# Side-chain swaps in a minibinder against a *Streptosporangium* protein

The target was a nitroreductase/quinone reductase family protein from *Streptosporangium*.

Target sequence: MIEKILHMPLQPYREAAYALRVIQTRGRHTGQLRRTPIAVVQLSGAHYLVAPNRQRQWVKNLLASGECYVHGEEKAPSRTFLVEGEEAARVIRTYLSVLDLPFATEAFPFGAGDSLETIVPHTVHTAVFRLEPAEGEGEAAFDPAVEV

Starting binder: MKSMYEIIKEAVKYIKNEEEAEAFYMLLKRISKEERKEIKEEVKKELKKVKEKYGDLSKQIEKIEKFLE

The two are predicted to dock like this:
Amino acid sequence: MIEKILHMPLQPYREAAYALRVIQTRGRHTGQLRRTPIAVVQLSGAHYLVAPNRQRQWVKNLLASGECYVHGEEKAPSRTFLVEGEEAARVIRTYLSVLDLPFATEAFPFGAGDSLETIVPHTVHTAVFRLEPAEGEGEAAFDPAVEV
Amino acid sequence: MKSMYEIIKEAVKYIKNEEEAEAFYMLLKRISKEERKEIKEEVKKELKKVKEKYGDLSKQIEKIEKFLE
């Protein structure tokens, strides 16, 4: 699956939409690099990863490491920041409305039609990570040529 | 260079977890309705094999099958 996705043209980012990417995380127990296909949401010019809960393996890995590599982006690895509250609620609502994927939307105890006030209390149980380029250009955190 | 819908026909064979099932759905949405119709029968055949091999993905696979109809 991953190799097939990596042979495709990159889906362009659009505001208030998603693009399919492959992220690379470090396993929290093994230190081994793992690749996961995932939707990246762009909202207000920022990029986000979304999960309905914190039990998915890639979520646990990001909570431990605070970084990932986004394949197809030529910069150093991105830092990841767990966000909660209104920022997270806006991102999740956008995700639910644009992904239009019944089994993804069913995983949340709310929907795209709910108010931010309804969604905000759930953000301590969901996972939303803001992606930011690493300061100092990252020394040699990931080498995409080794991992392809 | 392989076309996107040709890559999608091959990618379906490798679905093994929830994230990859979600990604496959996202791939299907990148091609036209006409292109989905063209690959529909082959993709449905492979999805049946995935569902048989990975029973815990049955709900996700059934929703993808419904999207193709």

All structures and binding outcomes were computed predictions rather than measurements.

## 1. A11D, M26L, L27M and R30V

With A11D in helix 1 and M26L, L27M and R30V in helix 2, predicted affinity fell sharply. No reliable pose emerged. The original residues had met the target's Lys4, Met8, Leu20 and neighbours, with binder Arg30 hydrogen-bonding to the target's Pro9 backbone, which valine's side chain cannot do. No single swap could be blamed.

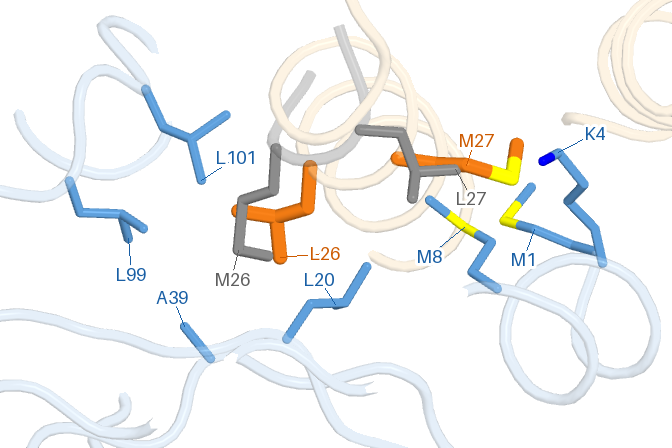
M26L and L27M near target Met8, Leu20 and Leu99, with old side chains gray, new ones orange and target residues blue. Dashes in these pictures mark polar contacts in a single prediction; some don't hold up in repeat predictions, and the text doesn't count them.

## 2. I64V

I64V, in helix 4, left predicted affinity essentially unchanged and was not kept. Both side chains only grazed the target's Phe103, so the missing methyl group probably mattered little.

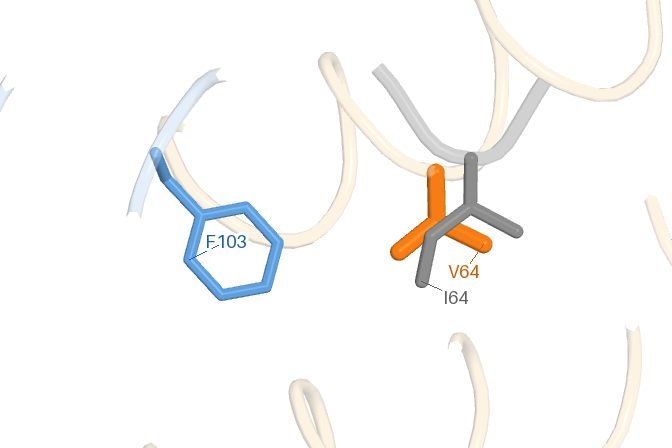
I64V beside target Phe103.

## 3. E10Q and Y25F

E10Q in helix 1 and Y25F in helix 2 came out level in the prediction and were dropped. The binder lost a salt bridge to target Lys4 and a hydrogen bond to the Asp100 backbone. Its Phe25 lay against target Leu101, Pro102 and Phe103, perhaps compensating.

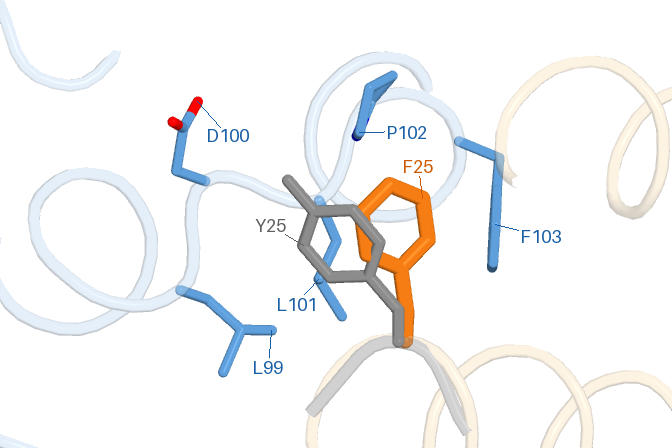
Y25F beside target Asp100, Leu101, Pro102 and Phe103.

## 4. M4F, E22K, A23V and K29Y

Combining M4F in helix 1 with E22K, A23V and K29Y in helix 2 was expected to reduce affinity greatly. The mutant could not be placed reliably. Lysine may have repelled the target's Arg56, formerly paired with binder Glu22, or valine may have crowded target Pro37.

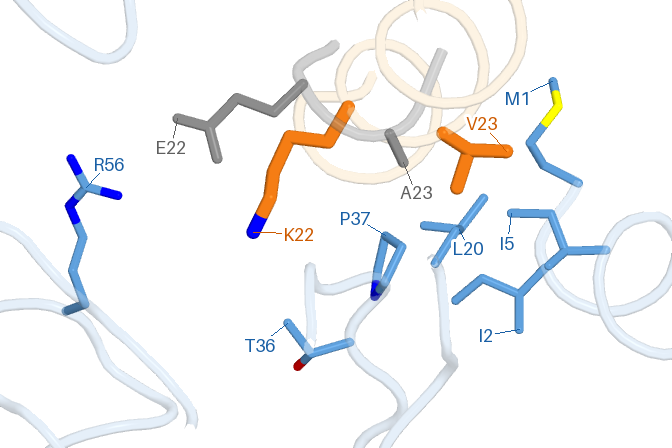
E22K and A23V near target Pro37 and Arg56.

## 5. E22D

E22D made no appreciable difference to predicted binding and was set aside. Binder Glu22 had reached the target's Arg56 and Phe103, whereas the shorter aspartate merely brushed Leu101. That salt bridge appeared dispensable.

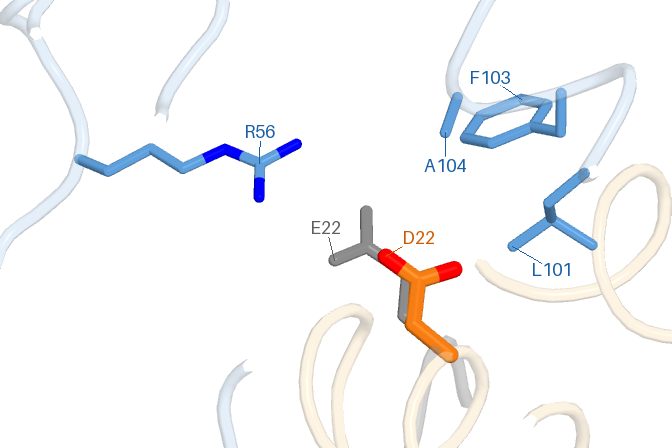
E22D near target Arg56, Leu101 and Phe103.

## 6. K63Q

The K63Q mutant, altered in helix 4, was predicted to bind more tightly and became the best design so far. Glutamine kept lysine's contacts with target Pro102 and Phe103 but exchanged a salt bridge to Glu106 for a hydrogen bond to the Phe103 backbone. A neutral amide may suit this largely nonpolar patch better than a charge.

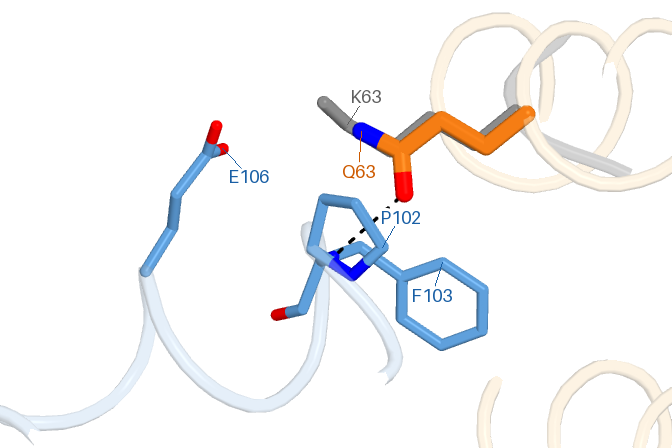
K63Q beside target Pro102, Phe103 and Glu106.

## 7. I7L and Y25H

Predicted affinity rose with I7L in helix 1 and Y25H in helix 2, and both were carried forward. Binder Leu7 stayed against target Met8 while shifting from Lys4 to His7. Binder His25 still met target Leu101, without tyrosine's hydrogen bond to Asp100. Either swap might have improved the fit.

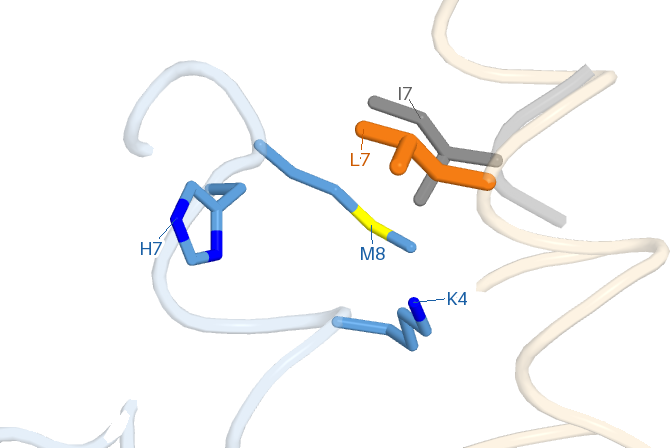
I7L beside target Lys4, His7 and Met8.

## 8. M4S and K59Y

M4S in helix 1 and K59Y in helix 4 came out behind in the prediction and were not adopted. Binder Tyr59 added contact with target Phe103 and a hydrogen bond to Glu106, where lysine had no lasting partner. The small serine, however, largely gave up methionine's contact with target Met8, possibly outweighing that gain.

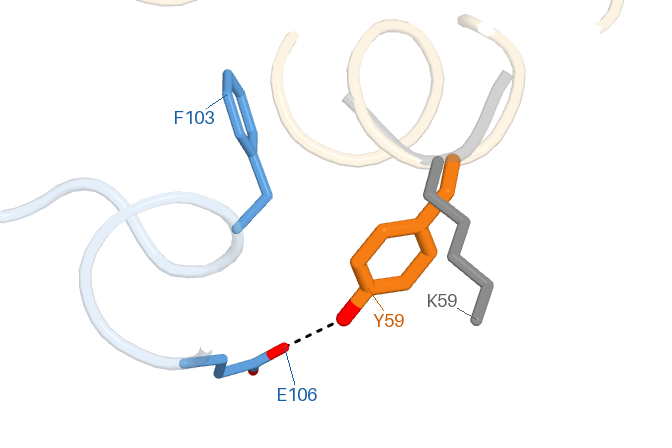
K59Y beside target Phe103 and Glu106.

## 9. I31L and K37E

I31L, in a loop, and K37E, in helix 3, were expected to reduce affinity and were discarded. Neither position consistently touched the target before or after, so contacts did not explain the result.

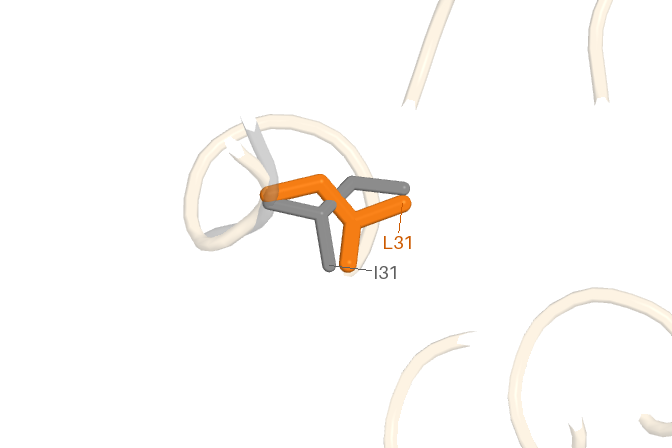
I31L, with no target residue close enough to draw.

## 10. E19M, L27Q, K29E and R30H

The helix 2 swaps E19M, L27Q, K29E and R30H were predicted to destabilize the complex severely. No dependable pose remained. Plausible causes included a polar glutamine facing target Ile5, Met8 and Leu20, and a glutamate facing target Asp100, previously paired with binder Lys29. The binder also lost the side chains that had bonded to target Arg56 and Pro9.

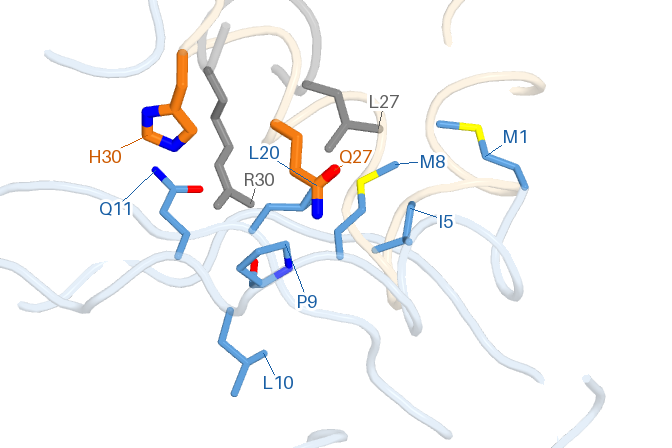
R30H and L27Q, laid onto the earlier design's pose, near target Met8, Pro9 and Leu20.

## 11. I8F

I8F alone, in helix 1, lowered predicted affinity steeply. Isoleucine had rested against target Met8, but phenylalanine found no steady contact, and binder Glu10 lost its salt bridge to target Lys4. The bulky ring probably disturbed how the helix sat.

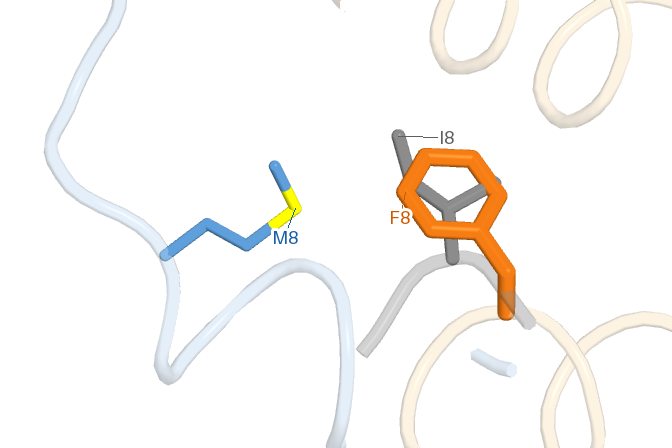
I8F near target Met8.

## 12. A21V, E22M, I31L and K59Y

A21V and E22M in helix 2, together with I31L and K59Y, were expected to enhance affinity, giving a new best design so far. Binder Val21 reached target Phe103, which alanine had not. Binder Met22 traded the Arg56 salt bridge for nonpolar contact with target Leu99 and Phe103, while retaining Ala104. Binder Tyr59 again engaged target Phe103 and Glu106, and Leu31 stayed clear of the target.

Fuller burial of target Phe103 was a likely explanation, though no swap was isolated. Notably, K59Y and I31L had each appeared in a mutant predicted to bind more weakly.

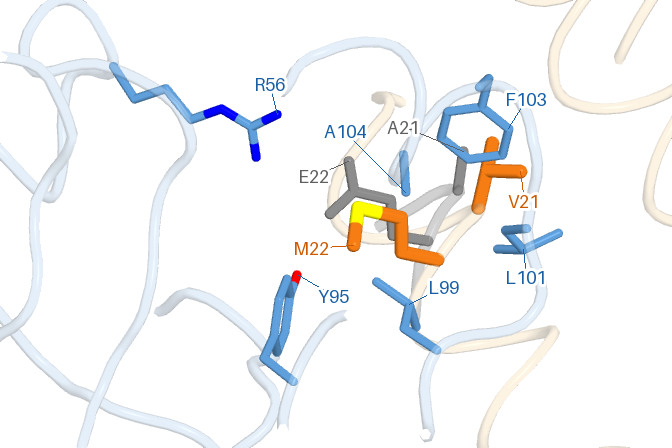
E22M and A21V near target Leu99, Phe103 and Ala104.

## 13. M4F, I8R, E10L and E20R

With M4F, I8R and E10L in helix 1 and E20R in helix 2, the mutant came out far behind in the prediction. The pose shifted: binder Leu10 left target Lys4 for Val22 and Pro37, Arg8 left Met8 for Leu6, and Arg20 bonded to the Val148 backbone. These new contacts apparently could not replace the original seating of helix 1.

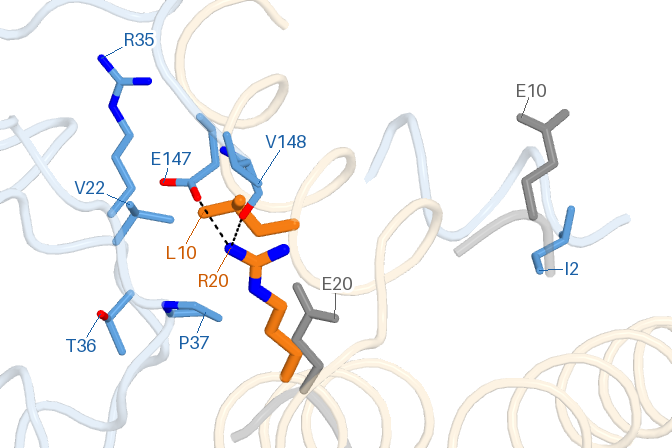
E20R and E10L near target Val22, Pro37 and Val148.

## 14. A11D and Y14I

A11D and Y14I, both in helix 1, were predicted to weaken binding greatly. Binder Asp11 hydrogen-bonded to the target's Met1 backbone, where alanine had lain against Lys4, and Ile14 lost tyrosine's contact with Met1. Binder Met4 and Leu7 also left target Met8, suggesting a displaced helix.

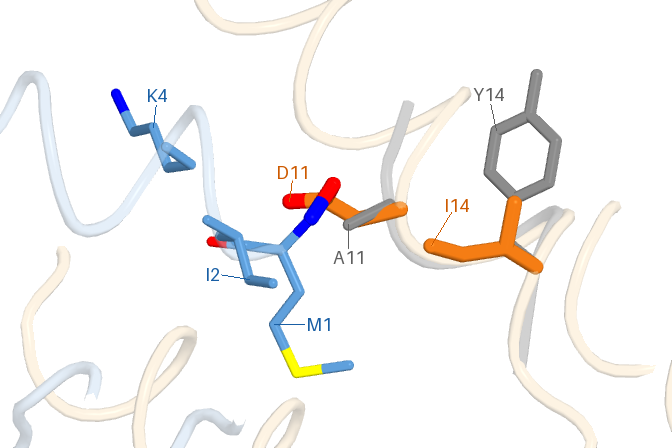
A11D and Y14I near target Met1 and Lys4, with the old binder laid onto the new pose.

## 15. M4E and E19L

Predicted affinity held steady with M4E in helix 1 and E19L in helix 2, and neither was retained. Binder Glu4 preserved contact with target Met8 and added Pro9, so reach may matter more here than hydrophobicity. Binder Leu19 only skimmed target Thr36, glutamate's former partner, and its surroundings.

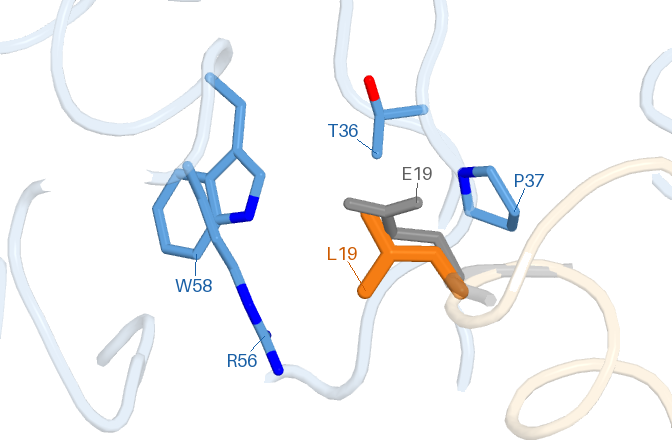
E19L near target Thr36, Pro37, Arg56 and Trp58.

## 16. L27F

L27F, in helix 2, was predicted to destabilize the complex markedly. Phenylalanine kept leucine's contacts with target Ile5, Met8 and Leu20 and added Met1, but binder Ile8 lost target Met8. The ring was probably too large for this site.

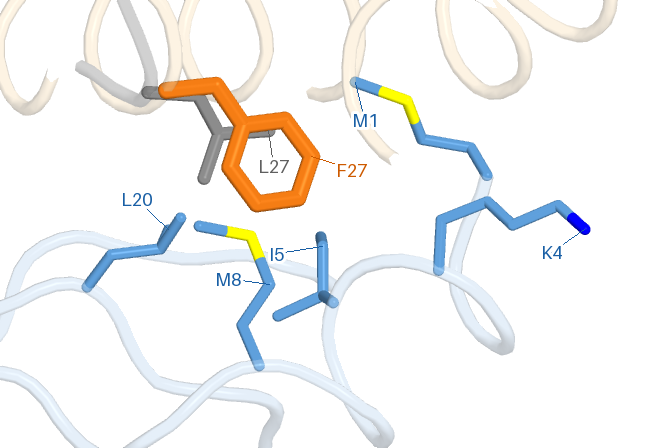
L27F among target Met1, Ile5, Met8 and Leu20.

## 17. E19V and Q63F

The mutant carrying E19V in helix 2 and Q63F in helix 4 was predicted to bind more weakly and was not kept. Binder Val19 met target Pro37 instead of Thr36. Binder Phe63 added contact with target Leu101 but forfeited glutamine's hydrogen bond to the Phe103 backbone, perhaps the costlier change.

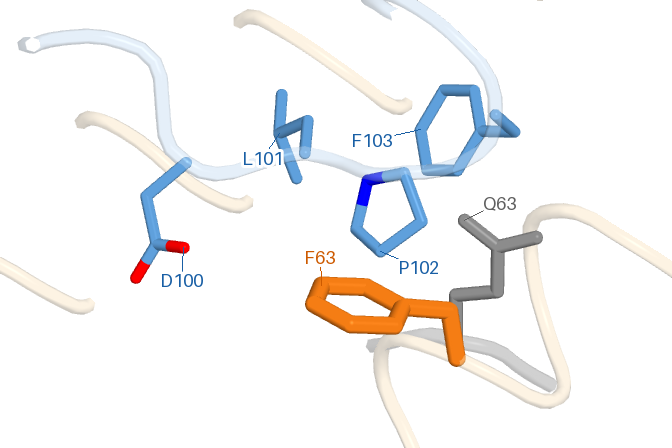
Q63F beside target Leu101, Pro102 and Phe103.

## The best design and the target's preferences

Mutant 12 was best overall, carrying I7L, A21V, E22M, Y25H, I31L, K59Y and K63Q. It came out far ahead of the start in the prediction, with a confidently modelled interface.

Final binder: MKSMYELIKEAVKYIKNEEEVMAFHMLLKRLSKEERKEIKEEVKKELKKVKEKYGDLSYQIEQIEKFLE

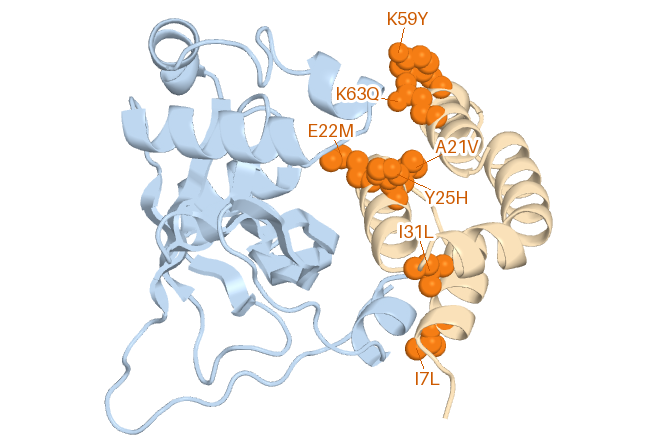
The final complex, with the target pale blue, the binder pale orange and side chains differing from the start as orange spheres.

Around target Leu99 to Ala104, the predictions favored nonpolar cover from binder Val21 and Met22, with Tyr59 also bonding to target Glu106, although these were adopted as a group. The clearest single gain was binder Gln63, whose amide reached the target's Phe103 backbone.

Around the target's N-terminal helix and Leu20, they favored aliphatic side chains at binder positions 7, 8 and 27. The best design also retained Ala11 and Tyr14 against target Lys4 and Met1, Met26 against Leu20, and Arg30 at the Pro9 backbone. Mutants altering these four fared badly in the prediction, though always with several swaps at once.

Salt bridges from binder positions 10 and 22 appeared expendable. The predictions argued most clearly against phenylalanine at binder positions 8 and 27, where a close aliphatic fit seemed to matter more than bulk.